Engineer: The target is a YCII-related domain-containing protein from Desulfobacula, possibly just one domain of it.

Target sequence: MAKVAVFHYTEKARIPELTPEQAAGFKASMEKNLAENPDVKLEGIFVNSDGIGFGIIDAPDAEAARKVVEGSGAAYDLITEVQELKL

Starting minibinder: SSSSLSLSEKDIELIGDFFELAVKNFSGIENEEFLKEAAKFGRNFAKELKKKKPDVTLDQVLIYLLSFAKQQSEGGKITKEKFDKLLKAASS

Predicted starting complex, target first:
């Protein structure tokens, strides 16, 4: 299992400011897609007021996470595995 | 937003915003002054990395800073020593 980050920062991929109803609807749609891909789990999605944000996904690899994200119809700018830096 | 292969001034501001967001959500800290310092840290990291590695991309910087923000939320402070170590690791 890997940690995968999804980034949103270009104009077409920014996450608009969502009402609680819209956020719940988006989450429900993603959960349906996740049910079809049981090895992929969404840890969270974090967005600022300008619509830039990132999501954290547990998945076998970045390709498995990409399939779920693209299957949900979400636009994104970057999907990549992230690793702990040992400093 | 940026479509450049190298970091622009807009890219540097975006990096600061992302680091602030990551620190806020990994740490749970809502103190505005602390988060403003986190944004400055992200921008300064990007500026210094660009000087040492002029071909660095936005994607590369975001990966480094997201990982660092997670590590910091688990028990560290953002310090000059940790900044210098991150910069050294990213420049090698």
């Amino acid at each position: 299992m890997a940690k995968v980050a999804v980034f949103h920062y270009t104009e077409k991929a920014r996450i608009p400011e969502l009402t609680p109803e819209q956020a719940a609807g988006f989450k429900a749609s993603m959960e349906k897609n996740l049910a079809e891909n049981p090895d992929v789990k969404l840890e969270g999605i974090f967005v600022n007021s300008d619509g830039i944000g990132f999501g954290i996904i547990d998945a076998p690899d970045a390709e498995a996470a990409r399939k779920v994200v693209e299957g949900s119809g979400a636009a994104y700018d970057l999907i990549t595995e992230v690793q702990e830096l040992k400093l | 937003s940026s479509s450049s292969l190298s970091l622009s001034e807009k890219d540097i501001e975006l990096i600061g915003d992302f680091f602030e967001l990551a620190v806020k959500n990994f740490s749970g800290i809502e103190n505005e002054e602390f988060l403003k310092e986190a944004a400055k840290f992200g921008r300064n990291f990007a500026k210094e990395l660009k000087k040492k590695k002029p071909d660095v991309t936005l994607d590369q910087v975001l990966i480094y800073l997201l990982s660092f923000a997670k590590q910091q939320s688990e028990g560290g402070k953002i310090t000059k020593e940790k900044f210098d170590k991150l910069l050294k690791a990213a420049s090698s």

Analyst: All structures and binding effects here are computed, not measured.

Engineer: The binder's A22, in helix 1, rests against the target's F54. Rate A22L: does it help, hurt or make no difference?

Analyst: It hurts predicted binding, and no reliable bound structure emerges. The space beside F54 is probably too tight for leucine.

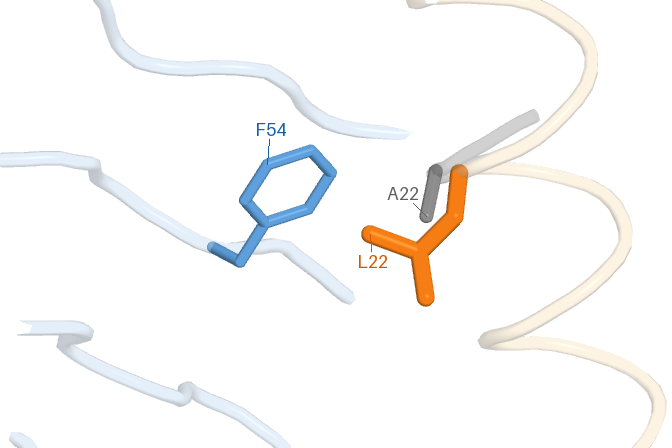
A22L beside target F54, with the old side chain in gray, the new one in orange and target residues in blue. Throughout, dashed lines are the polar contacts of just the one model drawn; the text follows the consensus of the predictions, so the two can differ.

Engineer: L62, in binder helix 3, packs against target F7 and Y9. Would L62K be preferred over the parent sequence?

Analyst: No, the parent is predicted to bind far better, and this design has no dependable placement. Burying a charge against those aromatic rings is likely costly.

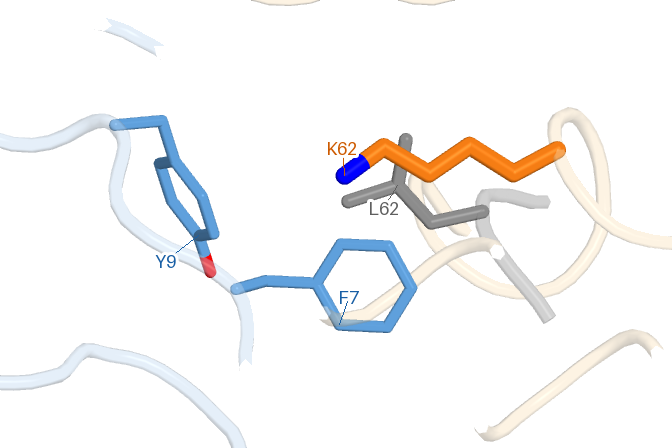
L62K laid onto the parent's pose, with target F7 and Y9.

Engineer: D59, on the same helix, hydrogen-bonds to target Y9 and touches L78. Does binding go down after D59F?

Analyst: Yes, predicted binding falls sharply, and the binding mode becomes uncertain. Phenylalanine cannot make that hydrogen bond, and its bulk may add to the problem.

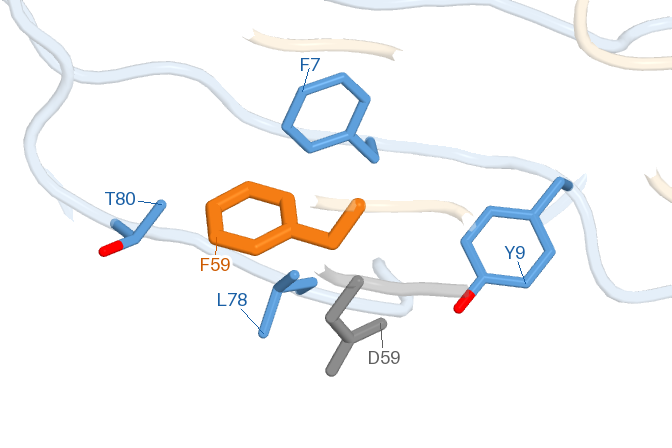
D59F with target F7, Y9, L78 and T80.

Engineer: Binder S1 grazes target Y9 and T10, L14 in helix 1 packs against Y9 and I52, and L86 in helix 4 meets L87. How do you rate S1I, L14W and L86V together?

Analyst: They hurt in the prediction. I1 makes no lasting contact, W14 keeps target Y9 but loses I52, and V86 still meets L87. Binder S67 gains a hydrogen bond to target L85's backbone, while D59 and I63 lose target L78 and T80, respectively. Tryptophan may shift the fit, but this design cannot single out a cause.

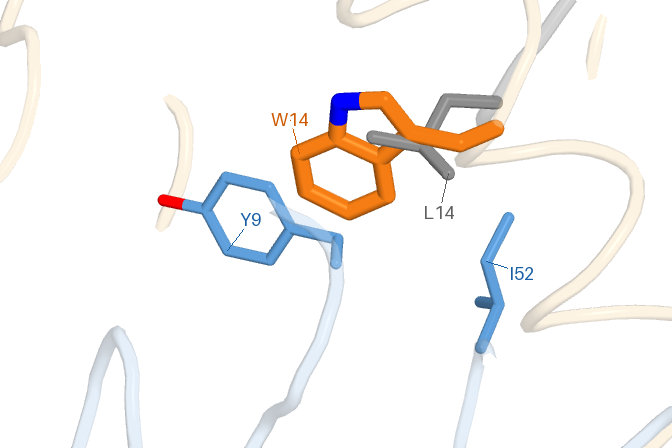
L14W with target Y9 and I52.

Engineer: S67, in binder helix 3, hydrogen-bonds to the backbone of target Q83. Would S67K be preferred?

Analyst: No, the parent has much better predicted binding. The complex is too uncertain to read contacts from, but a charged amine may be poorly accommodated against this stretch of backbone.

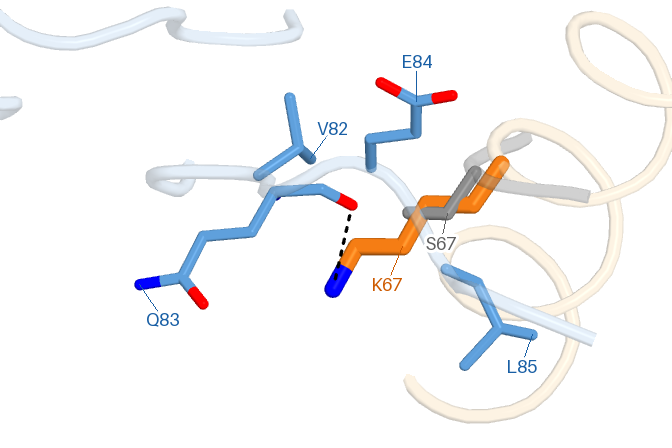
S67K with target V82, Q83, E84 and L85.

Engineer: In binder helix 1, L21 packs against target F46, V47, N48 and F54, and A22 against F54. In helix 3, Q71 hydrogen-bonds to target L85's backbone. Does binding drop with L21D, A22K and Q71A?

Analyst: Yes, a large drop is predicted, with no trustworthy pose. Putting charges on a hydrophobic patch and removing a hydrogen bond could each contribute.

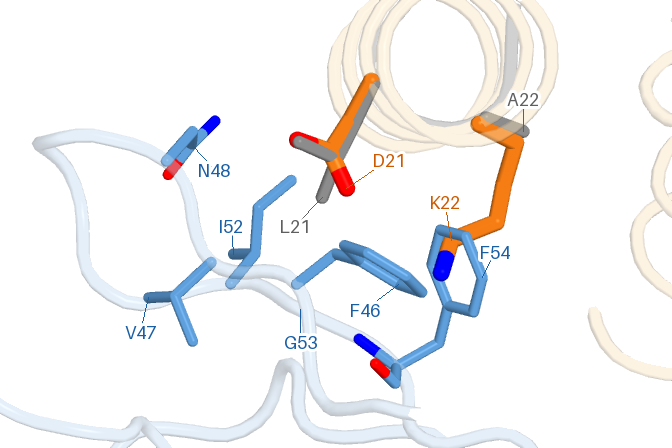
L21D and A22K laid onto the parent's pose, with target F46, V47, N48, I52, G53 and F54.

Engineer: N25, in binder helix 1, touches target F46. Is N25F helpful, harmful or neutral?

Analyst: Harmful, by the prediction. Yet F25 reaches target G44 and F54 as well as F46, binder L66 picks up target I56, and binder K70 forms a salt bridge with target E84. The added contacts don't explain the decline.

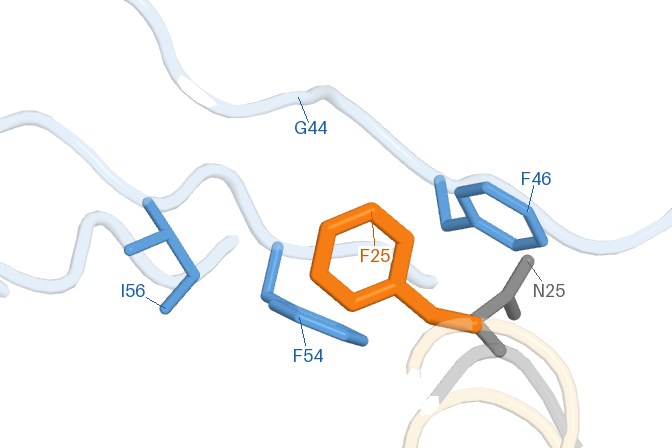
N25F with target G44, F46, F54 and I56.

Engineer: Back to binder A22, against target F54. Would A22K alone beat the parent sequence?

Analyst: No, the parent is expected to bind far better, and no convincing complex forms. Together with leucine, this suggests a site with little room and even less tolerance for charge. This mutation alone could account for the large drop in the design that also had L21D and Q71A.

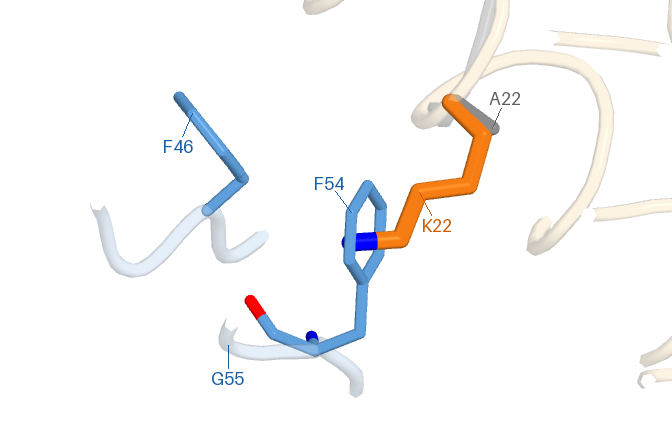
A22K laid onto the parent's pose, with target F46, F54 and G55.

Engineer: Does binding go down with L62H, replacing the leucine against target F7 and Y9?

Analyst: No, it stays about level in the prediction, so the parent is kept. H62 retains both partners, and binder I63 now touches target F7. Unlike lysine, histidine can stay uncharged, and its compact ring probably fits much as leucine does.

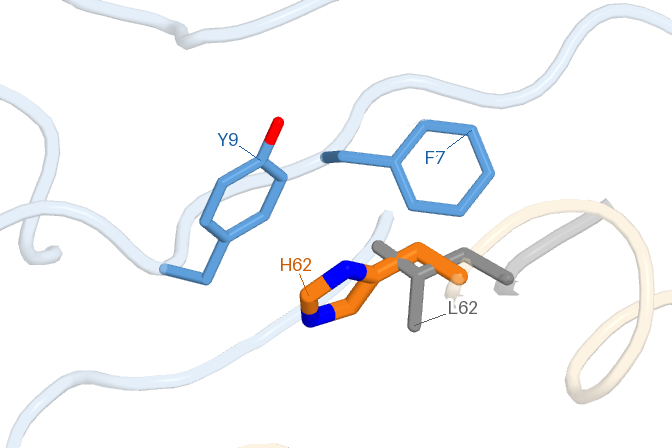
L62H with target F7 and Y9.

Engineer: D17, in binder helix 1, touches target I52 and sits near the like charge of D50. How does D17V rate?

Analyst: Predicted to be neutral, so it isn't carried forward. V17 keeps I52 and removes the charge pairing, but binder L66 loses target F7 and binder K85 loses target L87. Either the repulsion matters little or these changes offset each other.

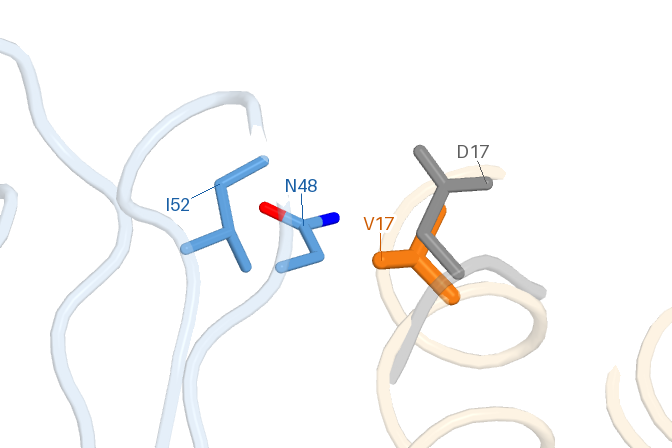
D17V with target N48 and I52.

Engineer: Would S67F be preferred over the parent, whose serine bonds to target Q83's backbone?

Analyst: No, the parent is predicted to bind better, and the design's placement is unreliable. A rigid ring with no hydrogen-bonding group probably suits that exposed backbone poorly.

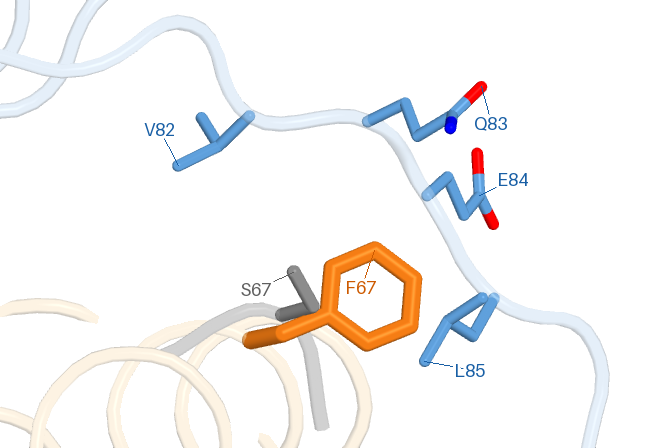
S67F with target V82, Q83, E84 and L85.

Engineer: And with S67Q, replacing that same serine, does binding go down?

Analyst: No, predicted binding rises greatly, and this becomes the parent sequence. Q67 keeps the hydrogen bond to target Q83's backbone, packs against V82, Q83 and L85, and makes a backbone-to-backbone hydrogen bond with L85. Binder I63 also gains target F7. Glutamine seems to combine useful reach with an uncharged, hydrogen-bonding tip, a combination that serine, lysine and phenylalanine all lack.

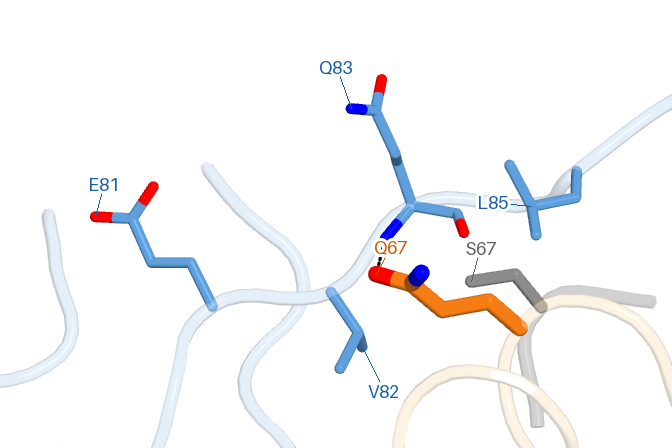
S67Q with target E81, V82, Q83 and L85.

Engineer: K70, a turn further along binder helix 3, lies against target E84. Does K70L help, hurt or do neither?

Analyst: It helps predicted binding and joins Q67 in the parent. L70 packs against target K3 as well as E84. Binder F26 gains target I56, and binder Q71 trades target L87 for E84. Leucine can cover the nonpolar stems of K3 and E84, and may also avoid repulsion between two lysines.

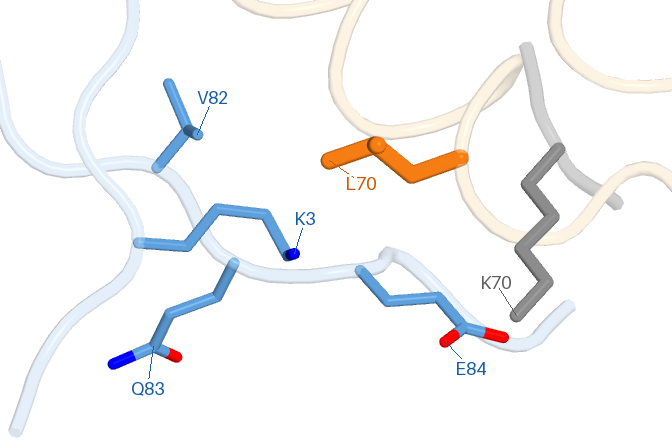
K70L with target K3, V82, Q83 and E84.

Engineer: Binder L21 sits on the target's patch around F46 and F54, N25 touches F46, and Q67 engages V82, Q83 and L85. Would a design with L21D, N25M and Q67N be preferred?

Analyst: No, the parent is far ahead in predicted binding, and no clear pose is found. Aspartate may disrupt the hydrophobic patch, and asparagine may fall short of the target's backbone, but the effects can't be separated.

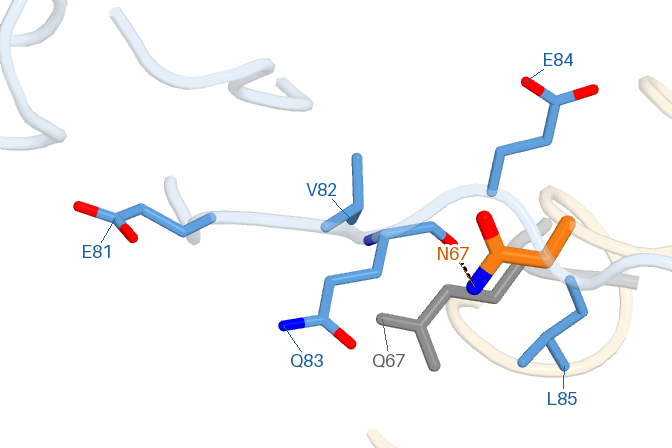
Q67N with target E81, V82, Q83, E84 and L85.

Engineer: Does binding decline when L62F replaces the leucine against target F7 and Y9?

Analyst: Yes, it is predicted to. F62 touches both rings, but binder L14 loses target Y9 and binder F18 loses target I52. Since histidine was tolerated, the likely trouble is the larger ring nudging helix 1 away.

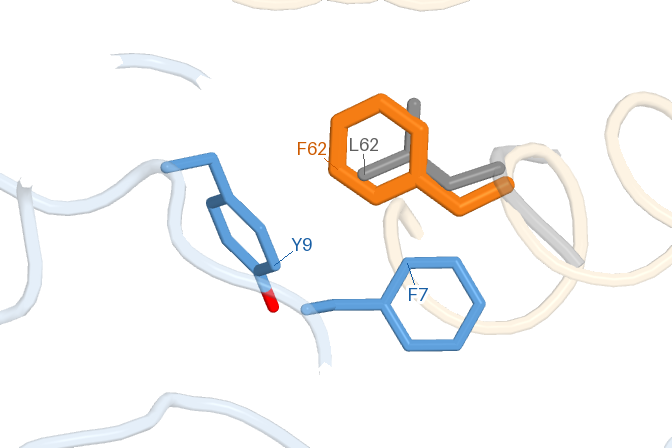
L62F with target F7 and Y9.

Engineer: Rate L21F, at the binder leucine touching target F46, V47, N48 and F54.

Analyst: It hurts badly in the prediction. F21 keeps those partners, but binder L14 and F18 both lose target I52, and binder D17 moves away from target D50. The extra bulk seems to lift the early part of helix 1 off the surface.

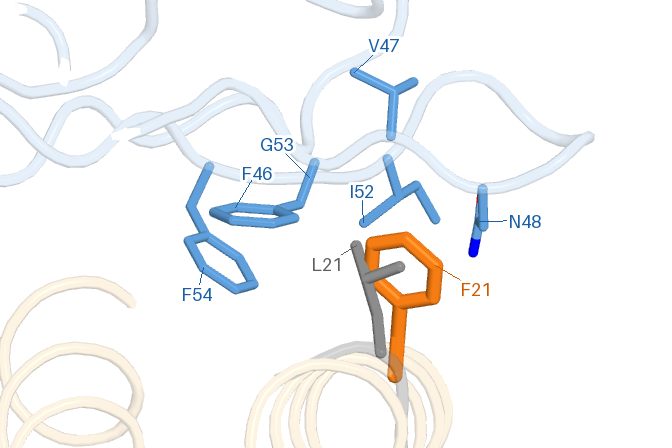
L21F with target F46, V47, N48, I52, G53 and F54.

Engineer: Binder L14 packs against target Y9 and I52. In helix 3, L58 touches Y9, while S73 has no consistent partner. Would L14I, L58I and S73R together be preferred?

Analyst: Yes, this design is predicted to bind better, and all three mutations enter the parent. The isoleucines keep the leucines' partners. R73 forms a salt bridge with target E43, though it also approaches the positive K3. That bridge is a plausible contributor, but so is a subtly better isoleucine fit, and none is isolated.

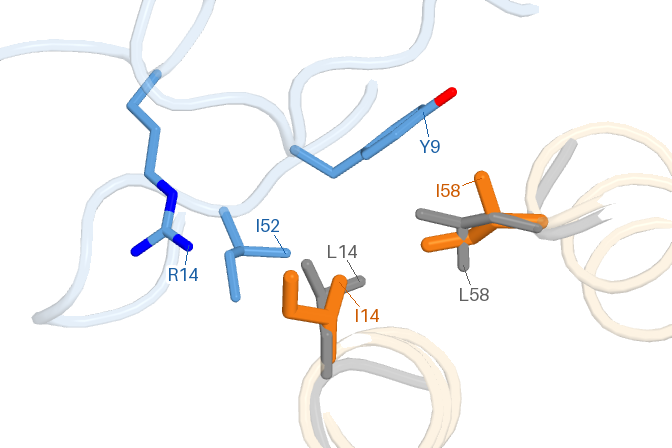
L14I and L58I with target Y9, R14 and I52.

Engineer: Binder D17 sits near target D50, while in helix 3, F68 packs against target L87 and Q71 against E84. Does binding go down with D17S, F68Y and Q71N?

Analyst: Yes, steeply in the prediction. S17 only brushes target N48 and I52, and Y68 has no stable contact. N71 touches target E84 and L85 and hydrogen-bonds to L85's backbone, but binder Q67 loses its own backbone bond there. Binder L70 loses target E84, and target I56 passes from binder F26 to L66. A loosened hold on the target's tail may be responsible, though no single mutation can be blamed.

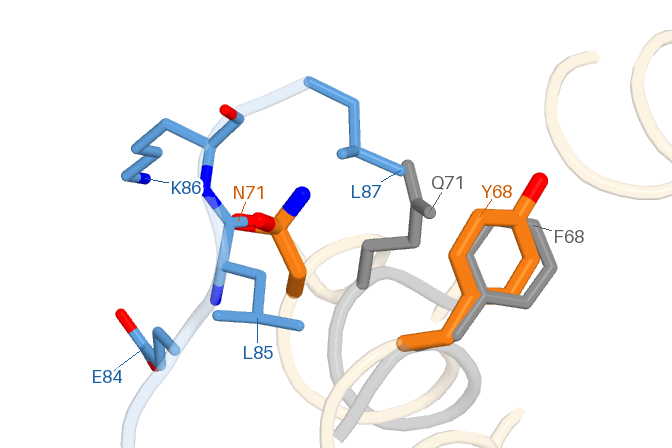
Q71N and F68Y with target E84, L85, K86 and L87.

Engineer: L86, in binder helix 4, packs against target L87. What is your rating for L86V alone?

Analyst: It hurts predicted binding. V86 touches target L85 as well as L87, and binder E74 moves away from the like charge of target E84, so the contacts offer no explanation. Valine's weaker preference for helices could matter. This mutation may also have contributed to the earlier decline with S1I and L14W.

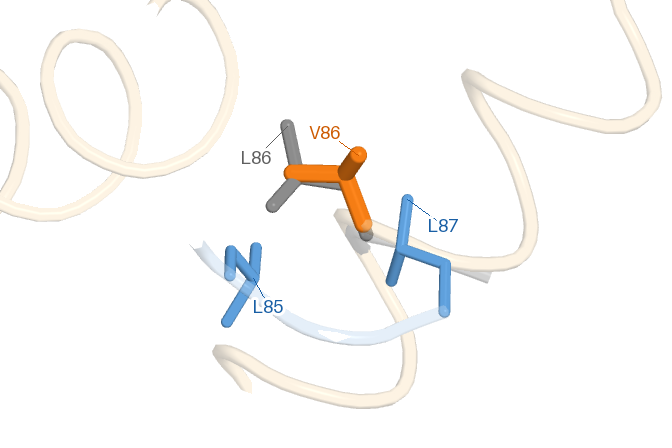
L86V with target L85 and L87.

Engineer: Which design is best overall?

Analyst: The one carrying L14I, L58I, S67Q, K70L and S73R. It is predicted to bind far better than the start, with a confidently modelled interface.

Final sequence: SSSSLSLSEKDIEIIGDFFELAVKNFSGIENEEFLKEAAKFGRNFAKELKKKKPDVTIDQVLIYLLQFALQQREGGKITKEKFDKLLKAASS

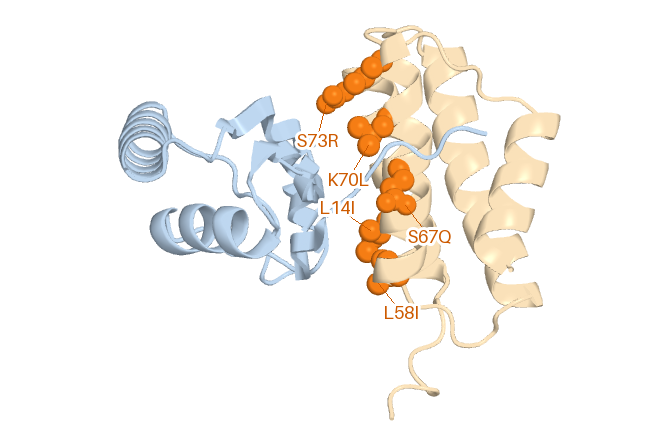
The final complex, with the target in pale blue, the binder in pale orange and side chains that differ from the start as orange spheres.

Engineer: What does this target want from a binder?

Analyst: The predictions favor closely fitted hydrophobic side chains over the target's strand residues F7, F46, I52 and F54 and its loop residue Y9. Binder I14, F18, L21, F26, I58, L62, I63 and L66 cover that surface. Position 21 prefers leucine to phenylalanine, 22 does best with alanine, and 62 accepts leucine or histidine. Aspartate at 59 is worth keeping for its hydrogen bond to target Y9.

Along the target's tail, V82 to L87, they favor glutamine at binder position 67 to engage the backbone, and leucine at 70 against target K3 and E84. F68 and L86 cover target L87. Arginine at 73 can pair with target E43, though its separate benefit is unknown.

They disfavor lysine at binder positions 22, 62 and 67, leucine at 22, valine at 86, and phenylalanine at 21, 25, 59, 62 and 67. Extra bulk and extra contacts do not by themselves improve predicted binding.